The target was N-alpha-acetyltransferase 40 from Entomobryomorpha.

Target sequence: MSKLIFKCEKKTLQEKTNEDPGVGKAVKNAHLLENPLETLESLAIGSELKNGKKCEVKHFKAQQLSASQEKWLMDLMTRNMKHMYKKALDGWRPKKKWKEMTEKTSRYLIATVDGKPVAFSHFRFDMDYGREVLYCYEIQVESATRSIGLGKLIMEILEKMASQANLPLVVLTVFKFNLPSLGFFKNLGYDVDETSPGDDEFKDYVIMSKSVC

Starting minibinder: RRLFDDMDQTAEVDGEPFDRRNGTFAGLSAAPALKLVDRTQDAVEERLDETDEDEFEITLYLVAKGQRFRGTAHYESDPDDGSESLEIELTPA

A model of the two together, with the target as the first chain:
């Protein structure tokens, strides 16, 4: 019978090196980027939406968010998602969600129209089961600005960021009962990821991914 | 952040180094195989939250791609020198 042996060992501090063996080079390099949108400026500034208005998308590390941005992020997250999390197996846990949204490696795209924030994405450059990925934790759009291309624009920017950082995969998680989001990502070329729970695991979510090579 | 992410990690399949990006195990690609390791690590972390034990073993059964696996984890720590180790064995069940 085939078997896999996986070992972890923690040595004394004298034995530590500067290398982080669990993180790939592309993710290490991506973590060094201060503003990954610098090479995508034409998409980030002045993109025209379906309603004719221009949208500006800016990048922020979680530590760079203002108090008003933090309040807006959590307010929008709550307005858009609390009711769905209440249906979910794990429920709505706002303190846990906020801790996740403010982790050291968390990054944000914030879209503004006429200087007013209208959408965001929470993402990370990360390792996902041995793969170097851009993980999209959230994409949220104000209800008044839905169906004018904001979600697609944000996802296009995320995908190009991943490709330019040599991260071959964009990964995200969607509730199985969130049919609009499943349709949205399917239309953008996302498919069920090979690490997604099988039907026999009885999870209420699916993991989707897209290659961006 | 996983408890064991900062540790030195090795993986082998049948005594040969396992490529974490392109390796295979029991018909699984590397990512699904490493997901089974991750689930077994979760069980170890849960046990550590509930106990003061310096050493323990956990056995659990897992599913990937419709196939069953047996996961065994052996955890040890030494509070005197700060060393910790975890060994996980996965086999088709």
């Amino acid at each position: 019978m085939s078997k896999l042996i996986f070992k972890c060992e923690k040595k004394t501090l004298q034995e530590k090196t500067n290398e982080d063996p669990g993180v790939g080079k592309a993710v290490k390099n991506a973590h060094l980027l201060e503003n990954p949108l610098e090479t995508l400026e034409s998409l980030a500034i002045g993109s025209e939406l379906k309603n004719g208005k221009k949208c500006e998308v800016k990048h922020f590390k979680a530590q760079q968010l203002s108090a008003s941005q933090e309040k807006w992020l959590m307010d929008l997250m709550t307005r858009n998602m609390k009711h769905m999390y209440k249906k979910a197996l794990d429920g709505w846990r706002p303190k846990k969600k906020w801790k996740e949204m403010t982790e050291k490696t968390s990054r944000y795209l914030i879209a503004t129209v006429d200087g007013k924030p209208v959408a965001f994405s929470h993402f990370r450059f990360d390792m996902d089961y041995g793969r170097e990925v851009l993980y999209c934790y959230e994409i949220q759009v104000e209800s008044a600005t839905r169906s004018i291309g904001l979600g697609k624009l944000i996802m296009e920017i995320l995908e190009k960021m991943a490709s330019q950082a040599n991260l071959p995969l964009v990964v995200l998680t969607v509730f199985k009962f969130n049919l609009p989001s499943l349709g949205f990502f399917k239309n953008l070329g996302y498919d069920v990821d090979e690490t997604s729970p099988g039907d026999d695991e009885f999870k209420d979510y699916v993991i989707m991914s897209k290659s961006v090579c | 952040r996983r408890l064991f992410d900062d540790m030195d990690q090795t993986a082998e399949v049948d005594g040969e180094p396992f490529d974490r990006r392109n390796g295979t195990f029991a018909g699984l690609s590397a990512a699904p195989a490493l997901k089974l390791v991750d689930r077994t690590q979760d069980a170890v972390e849960e046990r550590l939250d509930e106990t003061d034990e310096d050493e323990f073993e956990i056995t659990l059964y897992l599913v990937a791609k419709g196939q069953r696996f047996r996961g065994t984890a052996h955890y040890e720590s030494d509070p005197d020198d700060g060393s910790e180790s975890l060994e996980i064995e996965l086999t088709p069940a």

All structures and binding changes described here were predicted by computer, and none was measured in the lab.

We began with two binder mutations, F25N in a loop and P92H in strand 4. The starting design had no reliable placement on the target, so neither original residue had a known partner. Predicted affinity decreased. The variant could not be placed reliably either, leaving no contacts to explain the loss, and the starting design remained the parent sequence.

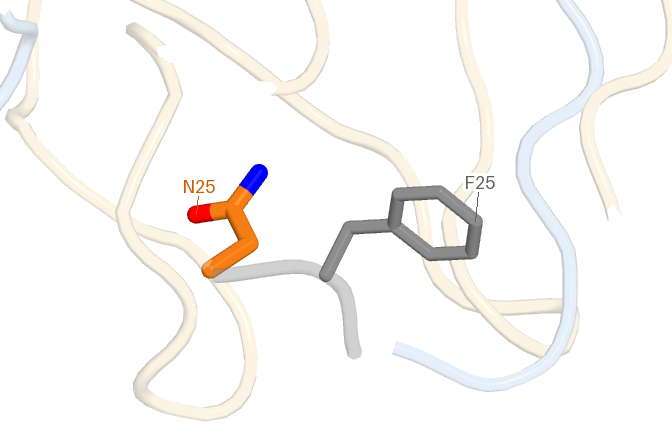
F25N, with the old binder laid onto the new pose and no target residue near enough to draw; close-ups show old side chains in gray, new ones in orange and target residues in blue. Only one of the repeated predictions is pictured each time, with dashes for its possible hydrogen bonds; the discussion ignores those that don't recur across predictions.

Next came V13L in strand 1 together with F25L, again at positions without defined contacts. This variant was predicted to bind more tightly and became the parent sequence. It settled into a defined pose, with L25 against target S2 and L4, and L13 just grazing target S2, K3 and L4. The leucines may have offered a hydrophobic patch for the target's N-terminus, though neither could be credited alone.

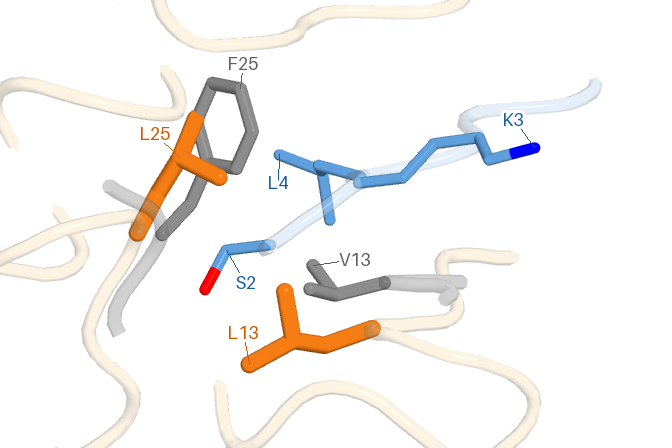
F25L and V13L beside target S2, K3 and L4.

In helix 1, L34Y replaced a leucine that rested on target Y129. The result was a predicted gain, and the mutation was carried forward. The tyrosine reached both Y129 and F6 on the target, suggesting that its ring bridged the two aromatics. Binder L13 also closed in on target L4, while binder I88 gained contact with target F6 and binder A11 drew away from it.

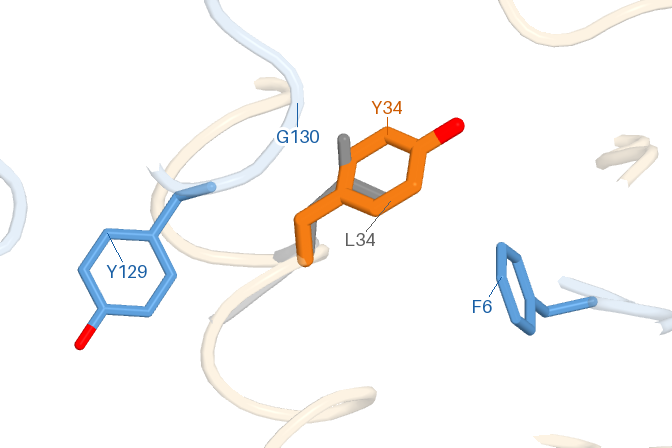
L34Y with target F6, Y129 and G130.

Q9A shortened a strand 1 side chain that lay across target F6 and C8. Predicted affinity fell, so the glutamine stayed. Alanine retained only the F6 contact. Binder D8 and L86 picked up target P21 and C8, respectively, but this apparently did not make up for the glutamine's reach.

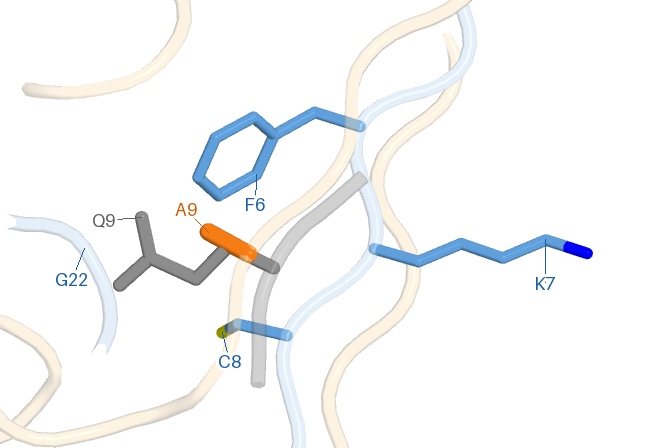
Q9A with target F6, K7, C8 and G22.

We then saw Q41M and E84I together. Binder Q41, in helix 1, brushed target F6 and C8, and binder E84, in strand 4, shared a backbone hydrogen bond with target K10. The pair gave a predicted loss and was dropped. Yet M41 packed against F6, and I84 kept the backbone bond while adding contact with K10. These contacts did not explain the loss, though removing an acid near a lysine may have contributed.

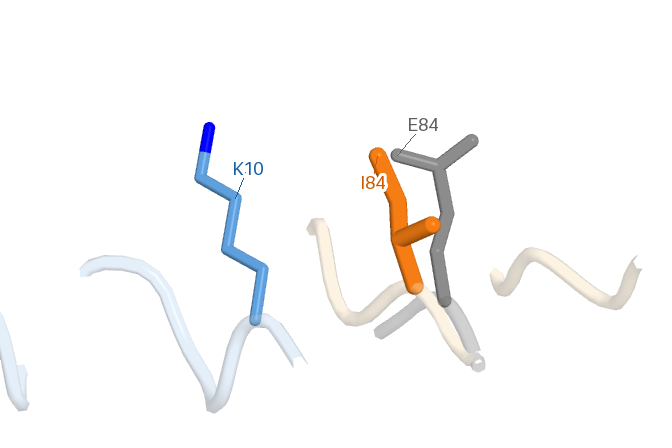
E84I next to target K10.

A11R put a long, charged side chain into strand 1, where alanine lightly touched target L4, I5 and F6. The variant was predicted to bind much more weakly and was rejected. It no longer had a dependable pose, probably because arginine was too bulky and polar for this hydrophobic spot.

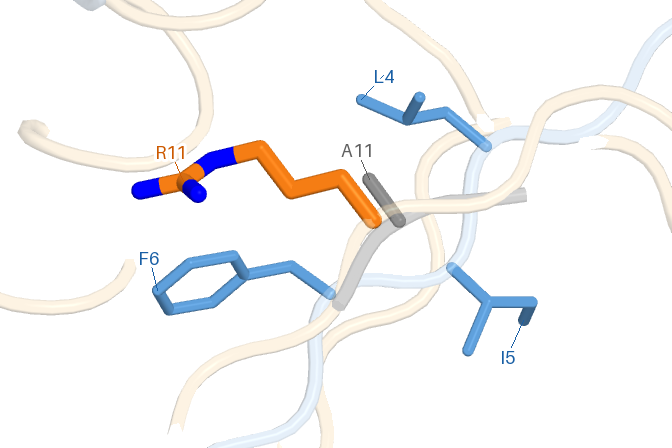
A11R with target L4, I5 and F6.

Another variant combined A31L and E87R. The helix 1 alanine sat against target R131 and E194, and the strand 4 glutamate against target I5 and K7. A large predicted loss ruled this pair out, and the placement became uncertain. Leucine might have crowded its neighbors, or arginine might have repelled K7; the two effects could not be separated.

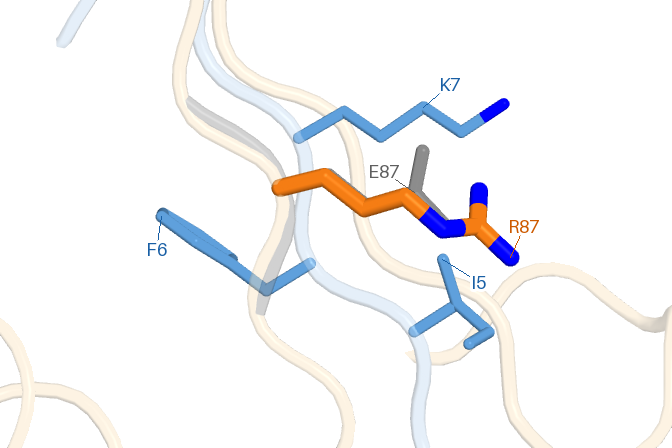
E87R in the variant laid onto the earlier pose, with target I5, F6 and K7.

F4Q and A31H changed a loop phenylalanine that touched target C8, along with that same alanine beside target R131 and E194. Predicted affinity dropped sharply, and neither mutation was kept. No reliable pose remained. Both variants that enlarged binder position 31 had now fared badly, hinting at limited room, but each carried a second mutation that could have been responsible.

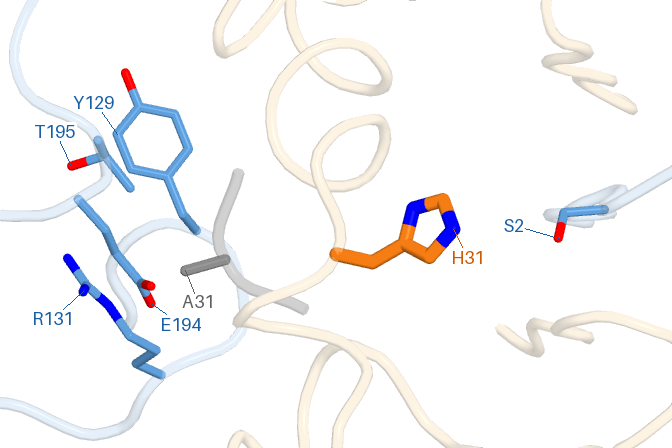
A31H in the variant laid onto the earlier pose, with target S2, Y129, R131, E194 and T195.

E12R reversed the charge of a strand 1 residue whose backbone hydrogen-bonded to target I5. It brought a large predicted loss and was discarded. The model could no longer place the binder with confidence. Arginine can make the same backbone bond, so that contact did not account for the result; positive charge may have been unwelcome near the target's lysine-rich N-terminal strand.

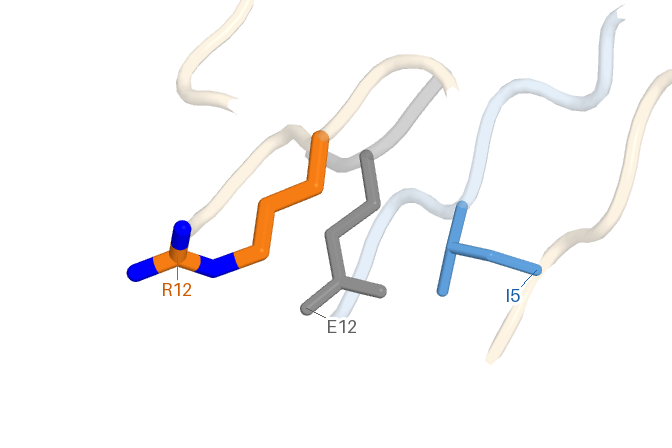
E12R beside target I5.

Back in helix 1, P32E replaced a proline lying against target E194. This variant was predicted to bind far more weakly, leaving the parent sequence unchanged. Its pose was unresolved, and repulsion between the two glutamates was a plausible cause.

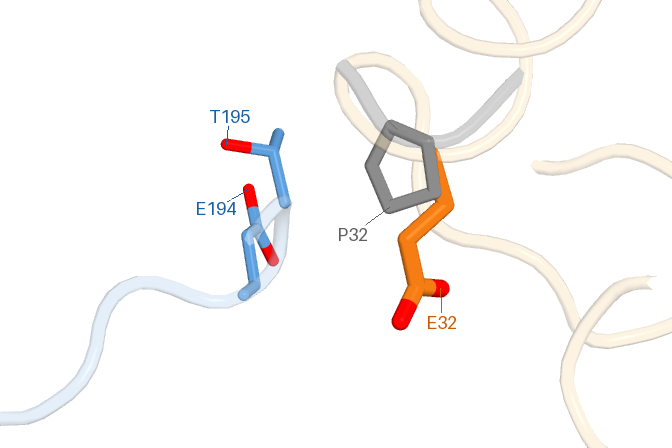
P32E with target E194 and T195.

E89Y exchanged a strand 4 glutamate that rested on target K3 and I5. Predicted affinity was essentially unchanged, and the mutation was not adopted. Tyrosine touched the same two residues, and binder L13 gained contact with target K3. The position seemed to accept either an acid or an aromatic ring.

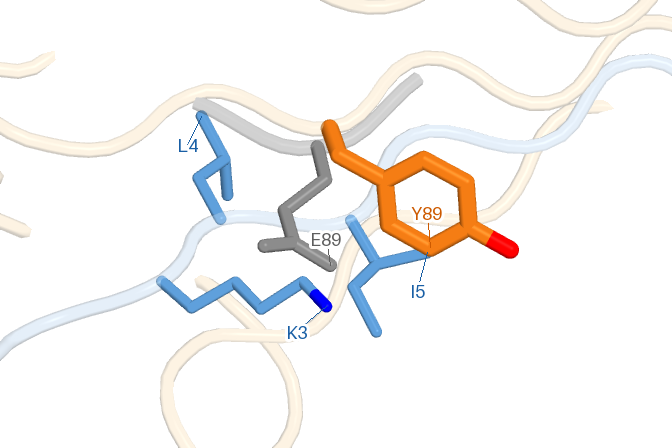
E89Y with target K3, L4 and I5.

Next door, L90G removed the side chain of a leucine that both packed against target L4 and shared a backbone hydrogen bond with it. Predicted affinity decreased steeply, so the leucine was retained. The variant lacked a trustworthy pose. Glycine presumably gave up the hydrophobic contact and loosened the strand that held the bond in place.

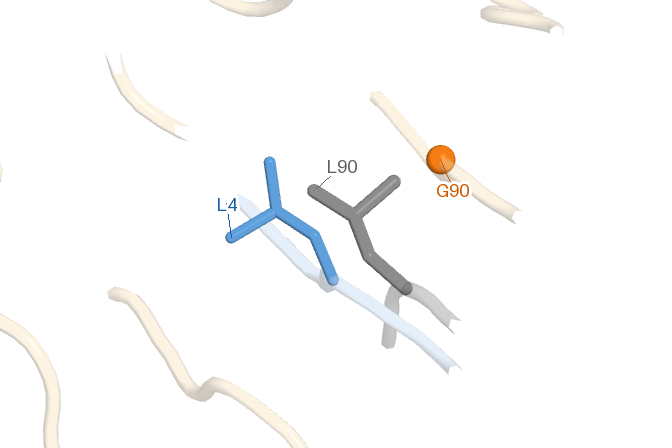
L90G beside target L4.

L25N altered the loop leucine, which by now covered target S2, K3 and L4. The predicted loss was large, and the variant was set aside. With the defined pose gone after this single mutation, the leucine appeared important in its own right. Asparagine is similar in size but polar, and was probably a poor partner for L4.

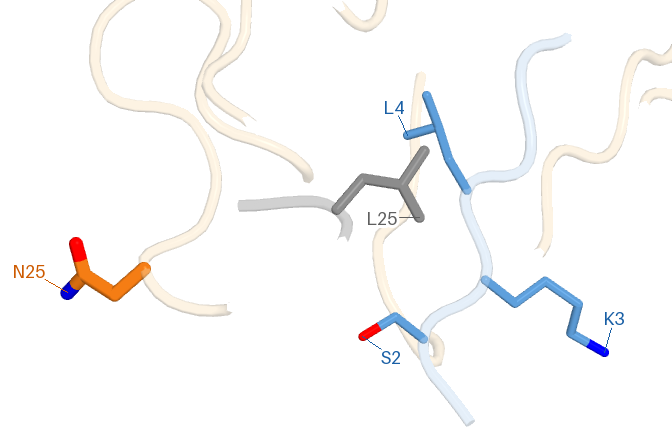
L25N in the variant laid onto the earlier pose, with target S2, K3 and L4.

In strand 4, S85M lengthened a serine that only skimmed target C8 and E9. Predicted affinity increased, making this the new parent sequence. Methionine lay against target K7 and E9, while binder E87 gave up its contact with K7. The flexible, nonpolar side chain probably covered the carbon stems of those charged residues better than serine could.

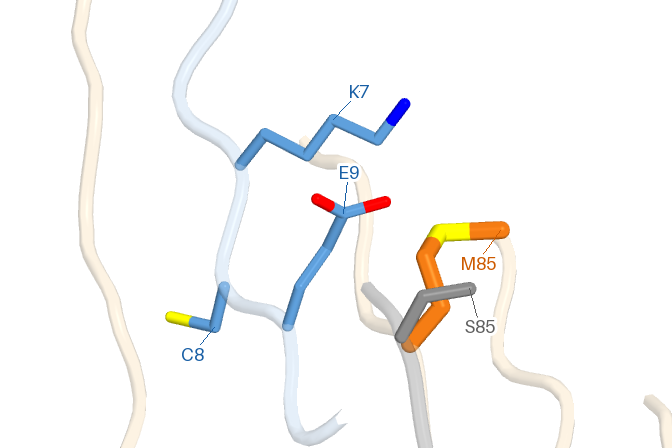
S85M with target K7, C8 and E9.

P32M returned to the proline against target E194. The variant was predicted to bind more tightly and was carried forward. Methionine packed against target T195 instead. Binder S29 gained a hydrogen bond to target E194, binder A31 lost contact with that residue, and binder D8 formed a salt bridge with target K11. The benefit may therefore have come partly from a wider adjustment of the interface.

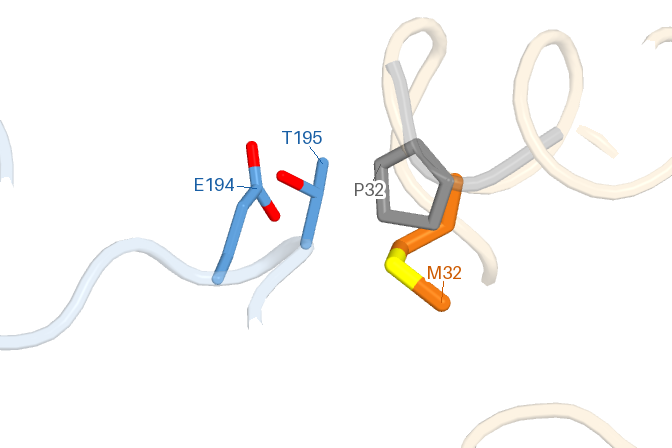
P32M with target E194 and T195.

M32F then put an aromatic ring in place of the methionine on target T195. This produced a large predicted loss, and methionine stayed. Phenylalanine lay against target E194 instead, and binder K65 lost its hydrogen bond to that residue's backbone. Binder D14 gained contact with target S2, and binder K35 bonded to the backbone of target S196. The rigid ring probably fitted this target loop less well than methionine.

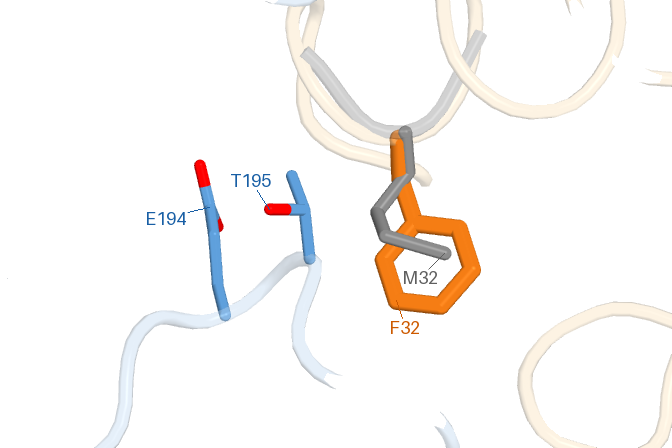
M32F with target E194 and T195.

The best design thus carried V13L, F25L, P32M, L34Y and S85M. It had a confident modelled interface and was predicted to bind far more tightly than the starting design.

Final sequence: RRLFDDMDQTAELDGEPFDRRNGTLAGLSAAMAYKLVDRTQDAVEERLDETDEDEFEITLYLVAKGQRFRGTAHYESDPDDGSEMLEIELTPA

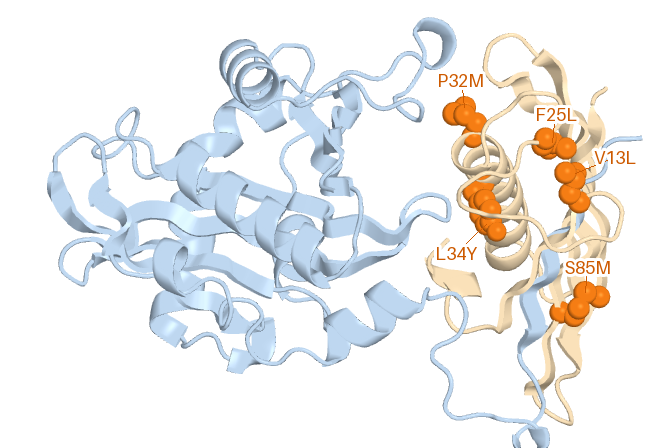
The final complex, with the target in pale blue, the binder in pale orange and side chains that differ from the start as orange spheres.

So what did this target want? The predictions favored clasping its N-terminal strand between two binder strands. Binder residues 8, 10, 12 and 14 made backbone hydrogen bonds to target E9, K7, I5 and K3, while 84, 86, 88 and 90 bonded to target K10, C8, F6 and L4.

Around that framework, the predictions favored binder leucines at 13, 25 and 90 against target L4, tyrosine at 34 between target F6 and Y129, and glutamine over alanine at 9. They favored methionine at 32 against target T195, and also at 85, although its packing was not evident in the final model. Binder K35 and R39 added salt bridges to target E201, but were never varied.

The predictions argued against arginine at binder positions 11 and 12, asparagine at 25, glutamate or phenylalanine at 32, and glycine at 90. Less certainly, they favored keeping position 31 small.